# GrpB family protein: nanobody substitution series

The target is a bacterial GrpB family protein.

Target sequence: MSRHNYAGRKYEVVAYDPEWPKLFELEASRLRLTFGEDALMIEHIGSTSVPGLDSKPTVDILITVKDIATVESHVLDMESIGYKHLGEYVKPGTHLFVKERPDNADRLFNVHVFPSDHPHVQDMLKLRDYFRTHPEEVTKYMNLKRELFEKYPDDYGQYRRFKDEYMEELKKRII

Starting nanobody, numbered sequentially along the chain: QVQLQESGGGLVQPGGSLRLSCAASGTISGLDGMGWYRQAPGKERELVASIDYYGFKSYAESVEGRFTISRDNVKNTLYLQMNSLKPEDTAMYYCRDFDTNSWGQGTQVTVSS

Predicted starting complex, target first:
């Protein structure tokens, strides 16, 4: 597997890799077997799900289930295929499993398990689908992040402030 | 690594309010989001409020409508405004940075008459 570098530097953010959807499809097949009929939906989400979007090379996967309590019955099977269960994470009532890369401790997969009626399931999918169908918005977002990094290289608070302002405006348009 | 310090806990009567703060310092990421957990005696730690990577705020059903999470990016501080407090809100409250998987040391909230 080819590794992407920027002028001999290793950074957390890399150019979009068209192998990411293929990694998703392979892992989704394993996850379908592991969760069985409890998995109502398995979706590629996050930055790696958007063609042309540079991002961390972590593949984020959404699984929806009818009852979040069923996650505990799958923990041993998930561990047997290399996942660590982090429990309730990021959103109340949802669980995270992580699989690290075999050659280092960086995350290869994040598997986010949500109740199917969780209010943010549709919001996440709408945001992904908007970026997938609006490459000019992807370019705008990447240019903004680059400008903010150049302007505020040591001030993550200002970086986040302006990035958050962009994201709040975008969400008002599409959600 | 990010360093997280909670403050603002204390003793309050039922129906009262408190605002918790979580000051973040060191190598700051916070881009994957942050949240507030709580742990009551004899109970497991539960996530009660969060702001995710995209800025979505979400709340546990037990606190929805009473608690409000917010973030001041200039001060690099996460807040939890807790209104209409009940005895069942008594717990140690922790903030967590989801990017670095880092925890604060916690601040105690006690709701009693």
């Amino acid at each position: 597997m080819s590794r992407h570098n920027y002028a001999g530097r290793k950074y957390e953010v890399v150019a979009y890799d068209p192998e990411w959807p293929k990694l998703f499809e392979l892992e989704a097949s394993r996850l379908r077997l592991t969760f069985g009929e409890d998995a109502l939906m398995i979706e590629h989400i996050g930055s790696t799900s958007v063609p042309g979007l540079d991002s961390k090379p972590t593949v984020d996967i959404l699984i929806t289930v009818k009852d979040i309590a069923t996650v505990e019955s799958h923990v041993l099977d998930m561990e047997s295929i290399g996942y660590k269960h982090l429990g309730e994470y990021v959103k109340p009532g949802t669980h995270l499993f992580v699989k690290e890369r075999p050659d280092n401790a960086d995350r290869l997969f994040n598997v986010h398990v949500f109740p199917s009626d969780h209010p943010h399931v549709q919001d996440m999918l709408k945001l992904r689908d908007y970026f997938r169908t609006h490459p000019e918005e992807v370019t705008k977002y990447m240019n903004l992040k680059r400008e903010l990094f150049e302007k505020y290289p040591d001030d993550y608070g200002q970086y986040r402030r302006f990035k958050d302002e962009y994201m709040e405006e975008l969400k008002k348009r599409i959600i | 690594q990010v360093q997280l310090q909670e403050s603002g806990g204390g003793l309050v009567q039922p129906g009262g309010s408190l605002r918790l703060s979580c000051a973040a310092s060191g190598t700051i990421s916070g881009l994957d989001g942050m949240g507030w957990y709580r742990q009551a005696p004899g109970k497991e730690r539960e996530l009660v409020a969060s702001i995710d990577y995209y800025g979505f705020k979400s709340y546990a059903e037990s606190v929805e409508g009473r608690f409000t999470i917010s973030r001041d990016n200039v001060k690099n501080t996460l807040y939890l405004q807790m209104n209409s407090l009940k005895p069942e809100d008594t717990a140690m409250y922790y903030c967590r940075d989801f990017d670095t998987n880092s925890w604060g040391q916690g601040t105690q909230v006690t709701v009693s008459s």

Every structure and every effect described here is computed: the effects come from an interface score given by a structure prediction model, and no experiment has confirmed any of them.

1. The first design carries p.Gly55Glu in CDR2, and it ranks far lower than the starting nanobody, which remains the best design so far. Before the substitution, the backbone of the binder's Gly55 hydrogen-bonds to the target's Lys171. With Glu55 the model no longer settles on a trustworthy placement, so there are no new contacts to read. A likely reason is size: glycine has no side chain, and glutamate puts a long, charged one where the backbone sits close to the target.

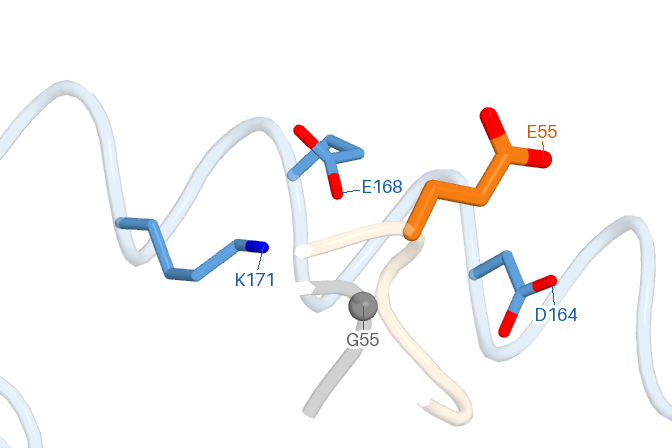
Close-up of p.Gly55Glu laid onto the earlier design's pose, with the old side chain in gray, the new one in orange and the target's Asp164, Glu168 and Lys171 in blue. Only one of the repeated predictions is pictured each time, with dashes for its possible hydrogen bonds; the text goes by what most predictions agree on, which may be fewer bonds.

2. The next design carries p.Phe56Lys, one position further along CDR2. Predicted affinity decreases by a large margin, and the starting nanobody is kept. The binder's Phe56 lies against the target's His120, Asp123, Lys171 and Ile175. Lys56 yields no reliable pose. Lysine has a flexible, charged chain in place of a flat aromatic ring, so the loss of that ring's surface probably matters here.

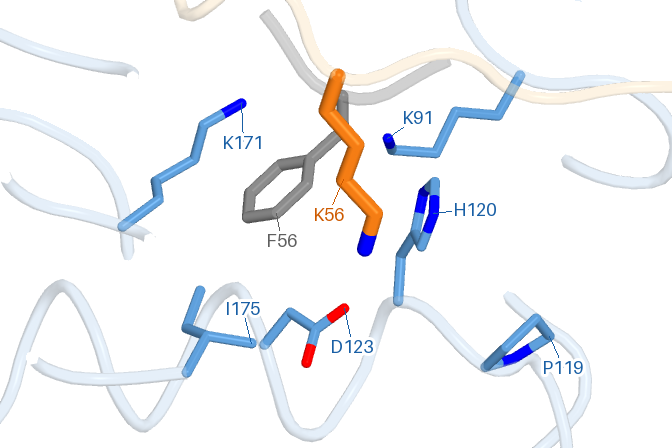
Close-up of p.Phe56Lys laid onto the earlier design's pose, with the target's His120, Asp123, Lys171 and Ile175 among the residues drawn.

3. This design combines p.Ile28Glu in CDR1 + p.Tyr53Trp in CDR2. It ranks lower than the best design so far, which is unchanged. The binder's Ile28 packs against the target's Tyr156, whereas Glu28 only grazes the target's Arg9. Tyr53 starts with a side-chain hydrogen bond to the target's Tyr141, and Trp53 rests on the target's His112 instead. Elsewhere, the binder's Asn73 and Asn76 both lose hydrogen bonds to the target's Arg160. Exchanging a greasy side chain for a charged one beside Tyr156 may be part of the cost, but the pair cannot be separated here.

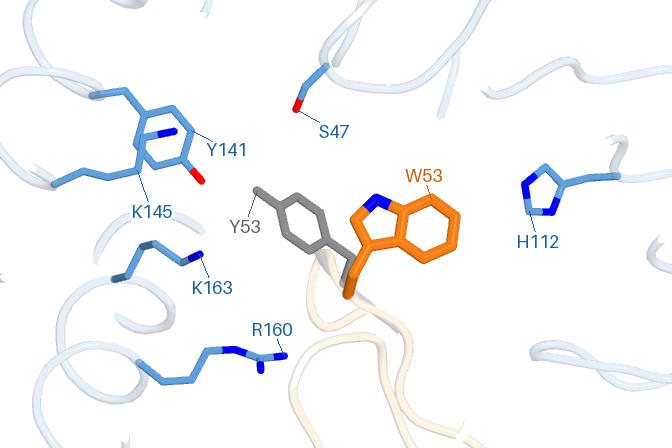
Close-up of p.Tyr53Trp, with the target's His112, Tyr141 and Arg160 among the residues drawn.

4. Two CDR2 serines are trimmed together in p.Ser50Ala + p.Ser58Gly, and computed binding goes down sharply. The starting nanobody still leads. The side chain of the binder's Ser50 hydrogen-bonds to the backbone of the target's Val90, while Ser58 has only slight contact with the target's Lys91, Pro92 and His120. The altered pair gives no dependable pose. Alanine cannot make the hydrogen bond that Ser50 makes, which may contribute, although the share owed to each substitution is unknown.

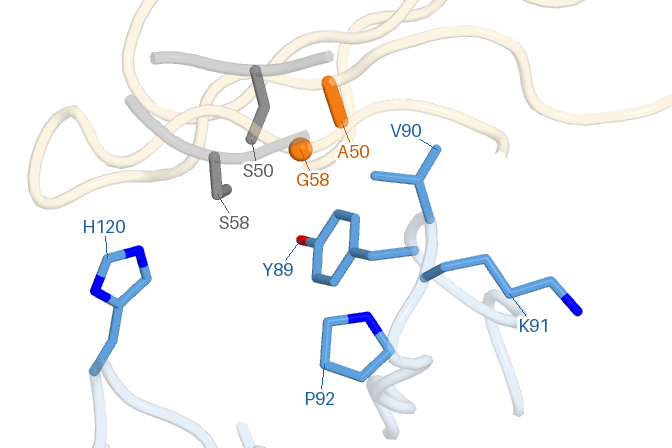
Close-up of p.Ser50Ala and p.Ser58Gly, with the target's Tyr89, Val90, Lys91, Pro92 and His120 drawn.

5. Here p.Phe56Leu in CDR2 is joined with p.Phe98Met in CDR3. The design ranks far lower, and nothing is carried forward. The binder's Phe56 covers the target's His120, Asp123, Lys171 and Ile175. Phe98 packs on the target's Tyr89 and Val90, and its backbone hydrogen-bonds to Tyr89. Neither new residue can be placed with confidence. Both substitutions keep a hydrophobic side chain but remove an aromatic ring, so lost ring surface is a plausible cause at one site or both.

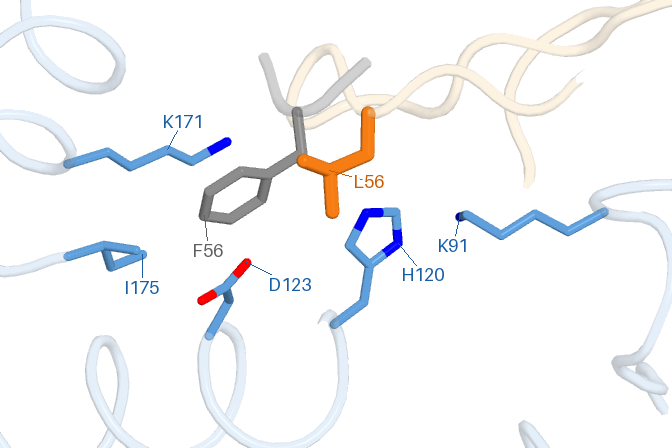
Close-up of p.Phe56Leu, with the target's Lys91, His120, Asp123, Lys171 and Ile175 drawn.

6. A single substitution, p.Phe56Pro, returns to the same CDR2 position. Predicted affinity decreases greatly, and the starting nanobody stays in place. The contacts at stake are again those of the binder's Phe56 with the target's His120, Asp123, Lys171 and Ile175, and Pro56 has no credible pose to compare with them. Proline is smaller, lacks the aromatic ring and stiffens the backbone, any of which could upset this part of the loop.

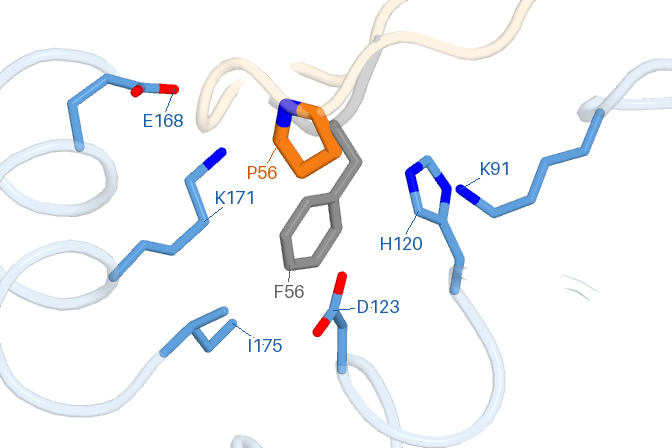
Close-up of p.Phe56Pro laid onto the earlier design's pose, with the target's His120, Asp123, Lys171 and Ile175 among the residues drawn.

7. In CDR3, p.Phe98Leu is tried alone. This design ranks higher than the starting nanobody and becomes the best design so far. The binder's Phe98 packs on the target's Tyr89 and Val90; Leu98 packs on Tyr89 and Leu96, and its backbone hydrogen bond moves from Tyr89 to the target's Arg107. Around it, the binder's Tyr53 now packs on the target's His112, and the Ser50 side chain switches its hydrogen bond from the backbone of Val90 to that of Tyr89. Leucine's smaller, still hydrophobic side chain may suit the surface beside Leu96 better.

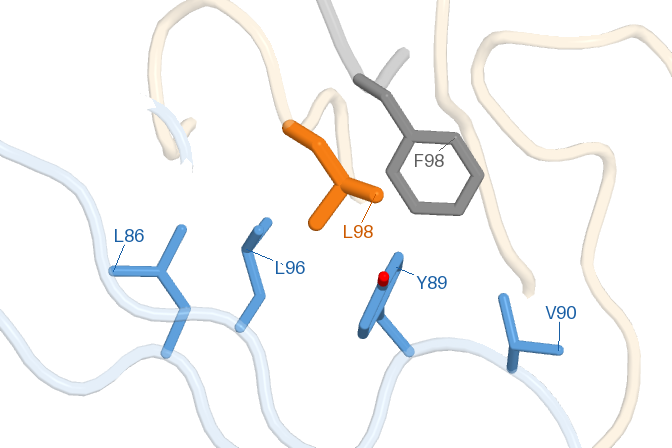
Close-up of p.Phe98Leu, with the target's Leu86, Tyr89, Val90 and Leu96 drawn.

8. The neighbouring CDR3 residue changes in p.Asp99Ala, and computed binding goes down by a wide margin. The Leu98 design is retained. The binder's Asp99 forms a salt bridge with the target's Lys56, and its backbone hydrogen-bonds to the target's Arg107. With Ala99 the model finds no convincing pose. Alanine has no charge to offer Lys56, so the missing salt bridge is a reasonable explanation.

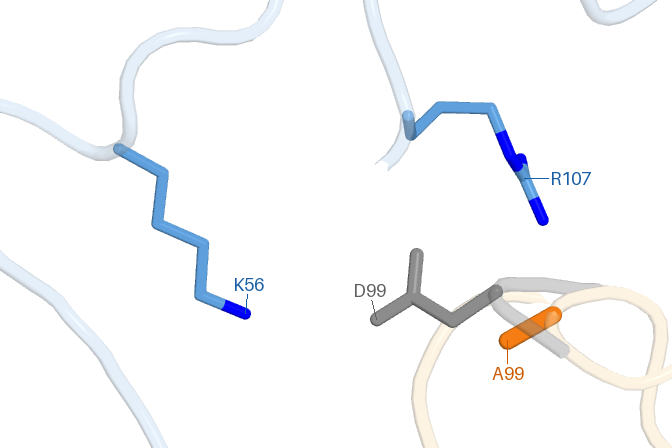
Close-up of p.Asp99Ala, with the target's Lys56 and Arg107 drawn.

9. Next comes p.Leu98Gln, at the CDR3 position that now holds leucine. It ranks far lower, so Leu98 stays. The binder's Leu98 packs on the target's Tyr89 and Leu96, with a backbone hydrogen bond to the target's Arg107, and none of this can be traced confidently once Gln98 is in place. Glutamine is similar in reach but polar, which probably makes it a poor partner for a hydrophobic neighbour such as Leu96.

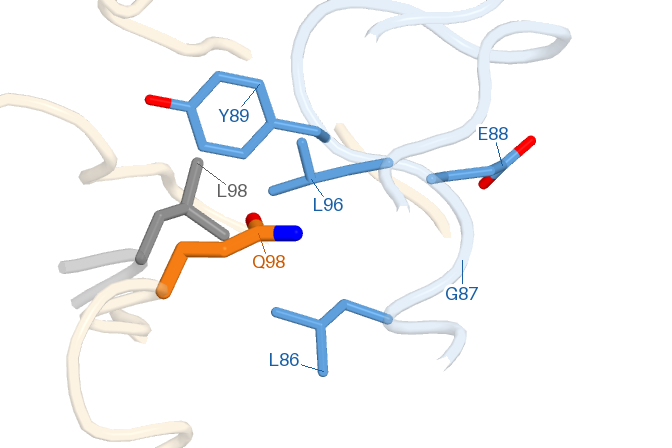
Close-up of p.Leu98Gln, with the target's Leu86, Gly87, Glu88, Tyr89 and Leu96 drawn.

10. In CDR1, p.Asp32Tyr gives a large drop in predicted affinity, and the best design so far is again unchanged. The binder's Asp32 forms a salt bridge with the target's Lys56. Tyr32 leaves the model without a reliable pose. The substitution removes a negative charge and adds a bulky ring, and either could be responsible.

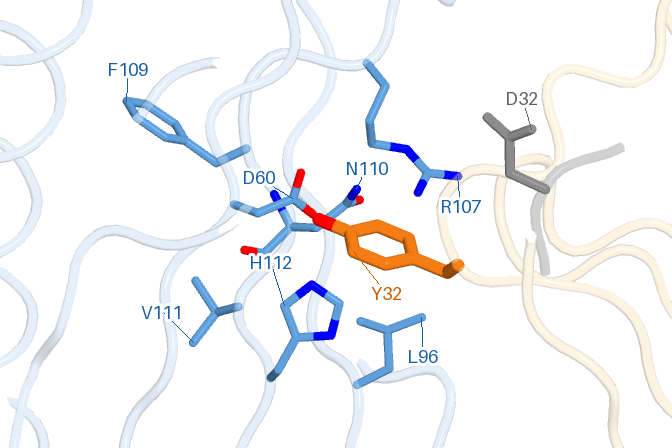
Close-up of p.Asp32Tyr laid onto the earlier design's pose, with the target's Leu96, Arg107, Asn110 and His112 among the residues drawn.

11. Two CDR3 substitutions, p.Arg96Ser + p.Leu98Phe, are made together. The design ranks lower, and the best design so far keeps both Arg96 and Leu98. The binder's Arg96 packs on the target's Leu86, and its side chain hydrogen-bonds to that residue's backbone; Ser96 holds no lasting contact with the target. Phe98 goes back to packing on the target's Tyr89 and Val90 and gives up Leu96, though its backbone hydrogen-bonds to both Tyr89 and Arg107. Serine is probably too short to replace arginine's reach, but the return to phenylalanine may also contribute.

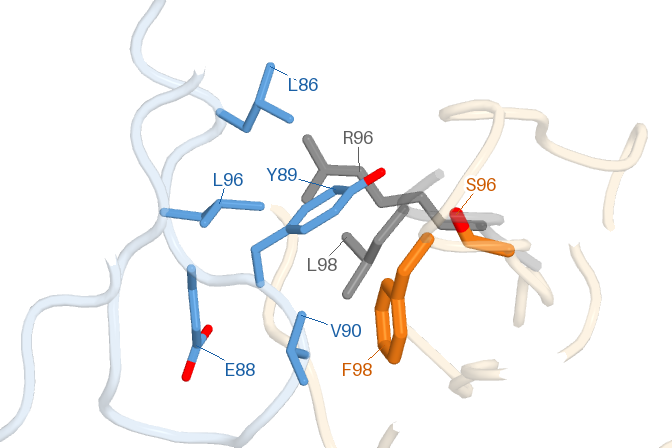
Close-up of p.Arg96Ser and p.Leu98Phe, with the target's Leu86, Glu88, Tyr89, Val90 and Leu96 drawn.

12. This design pairs p.Gly30Asp in CDR1 with p.Thr100Gln in CDR3. It ranks higher and becomes the best design so far. The binder's Gly30 hardly meets the target's Tyr156 and Arg160. Asp30 forms a salt bridge with the target's Lys56, a side-chain hydrogen bond to Tyr156 and a backbone hydrogen bond to Arg160, and it also packs on the target's Tyr11. Gln100, like Thr100 before it, makes only minor contact with the target's Arg107. The new negative charge near Lys56 is the likelier source of the gain, although neither substitution is tested alone.

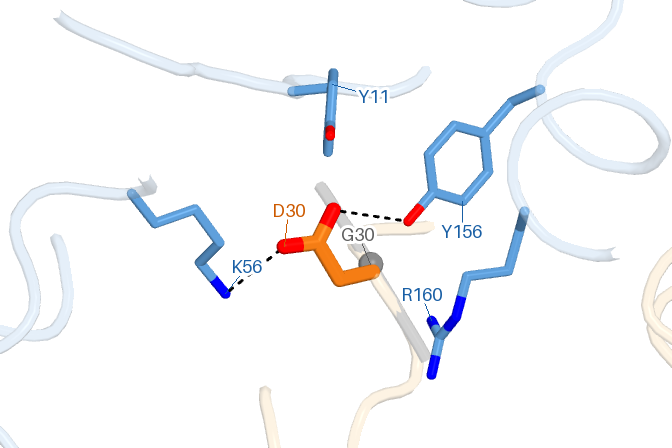
Close-up of p.Gly30Asp, with the target's Tyr11, Lys56, Tyr156 and Arg160 drawn.

13. At the end of CDR3, p.Asn101Phe sends computed binding far down, and the best design so far is kept. The binder's Asn101 packs on the target's Leu86. A hydrophobic ring might be expected to welcome a leucine, yet Phe101 gives no pose worth trusting. The contacts do not show why; phenylalanine's greater bulk may simply not fit here.

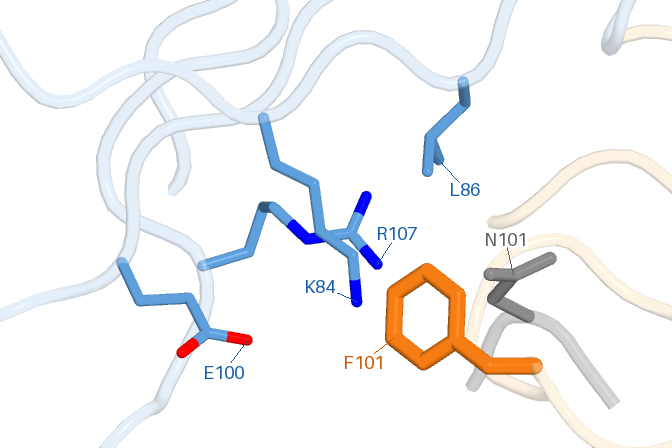
Close-up of p.Asn101Phe, with the target's Lys84, Leu86, Glu100 and Arg107 drawn.

14. The CDR2 substitution p.Tyr53Trp appears again, this time alone and on the current background. Predicted affinity increases, and the design becomes the best so far. The binder's Tyr53 packs on the target's Tyr89, Leu96, Asn110 and His112, and its side chain hydrogen-bonds to the target's Arg107. Trp53 keeps the packing on Tyr89, Leu96 and His112 but loses that hydrogen bond. In CDR1, Thr27 now packs on the target's Lys10 and the backbone of Ile28 bonds to that of the target's Gly8, while Asp32 loses its salt bridge with Lys56. Tryptophan's larger aromatic surface may outweigh the lost polar contacts.

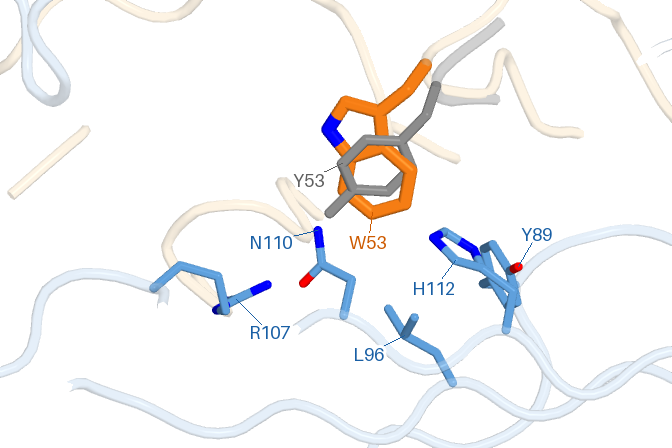
Close-up of p.Tyr53Trp, with the target's Tyr89, Leu96, Arg107, Asn110 and His112 drawn.

15. Late in CDR2, p.Ser58Phe makes the design rank far lower, so Ser58 remains. The side chain of the binder's Ser58 hydrogen-bonds to the backbone of the target's Lys91 and also packs on that residue. Phe58 spreads over the target's Lys91, Pro92, His118 and His120, but it cannot make the hydrogen bond. Losing that polar contact may hurt, yet the broader packing leaves the size of the drop largely unexplained.

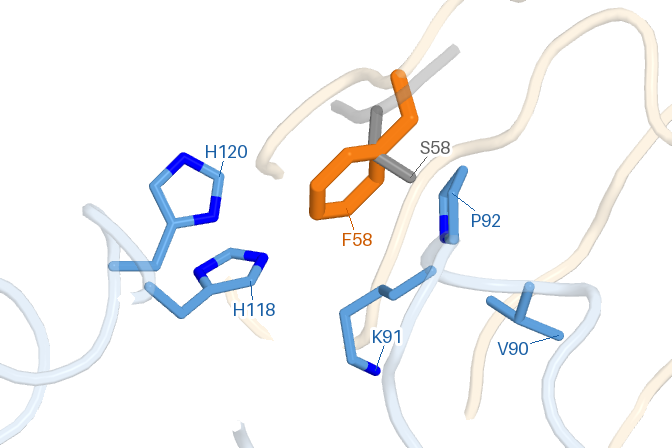
Close-up of p.Ser58Phe, with the target's Val90, Lys91, Pro92, His118 and His120 drawn.

The overall best is the design from paragraph 14, which carries p.Gly30Asp + p.Tyr53Trp + p.Phe98Leu + p.Thr100Gln and ranks far higher than the starting nanobody.

Final nanobody sequence: QVQLQESGGGLVQPGGSLRLSCAASGTISDLDGMGWYRQAPGKERELVASIDWYGFKSYAESVEGRFTISRDNVKNTLYLQMNSLKPEDTAMYYCRDLDQNSWGQGTQVTVSS

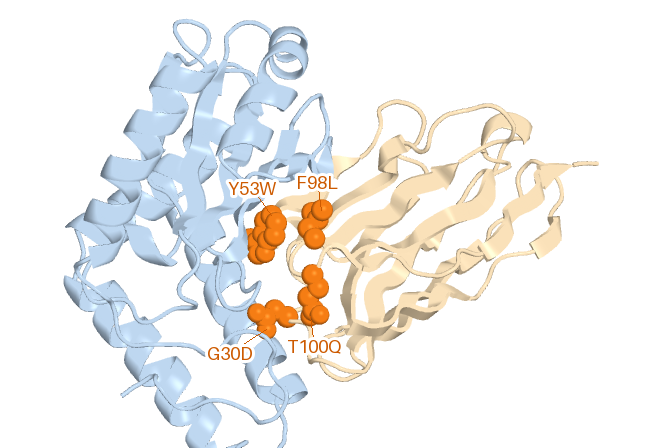
The whole final complex, with the target in pale blue, the binder in pale orange and the side chains that differ from the start shown as orange spheres.

What this target wants from a binder, as far as the predictions go, is an aromatic and hydrophobic core with well-placed polar contacts around it. Position 56 favors phenylalanine against the target's His120, Asp123, Lys171 and Ile175: lysine and proline each rank far lower, as does leucine, though only alongside a second substitution. Position 53 favors a broad aromatic side chain over the target's Tyr89, Leu96 and His112, with tryptophan ahead of tyrosine on the later background. Position 98 favors leucine beside Tyr89 and Leu96. Phenylalanine ranks lower there and glutamine far lower, while methionine is seen only in a failed pair.

Around that core, the predictions favor negative charge facing the target's Lys56. Asp99 does not tolerate alanine, Asp32 does not tolerate tyrosine, and Asp30 arrives with a gain it shares with Gln100. These salt bridges shift between designs, however, and in the final one Asp30 alone holds Lys56. Arg96 appears useful for reaching Leu86, with the doubt that its loss is tested only in a pair. Small residues look best at positions 55, 58 and 101, where glutamate, phenylalanine and phenylalanine respectively rank far lower. Ser50 and Ser58 are also worth keeping for their side-chain hydrogen bonds to the target's backbone, although trimming them is tested only together. The things to avoid are bulk at these tight positions, polar side chains at position 98 and the loss of the ring at position 56.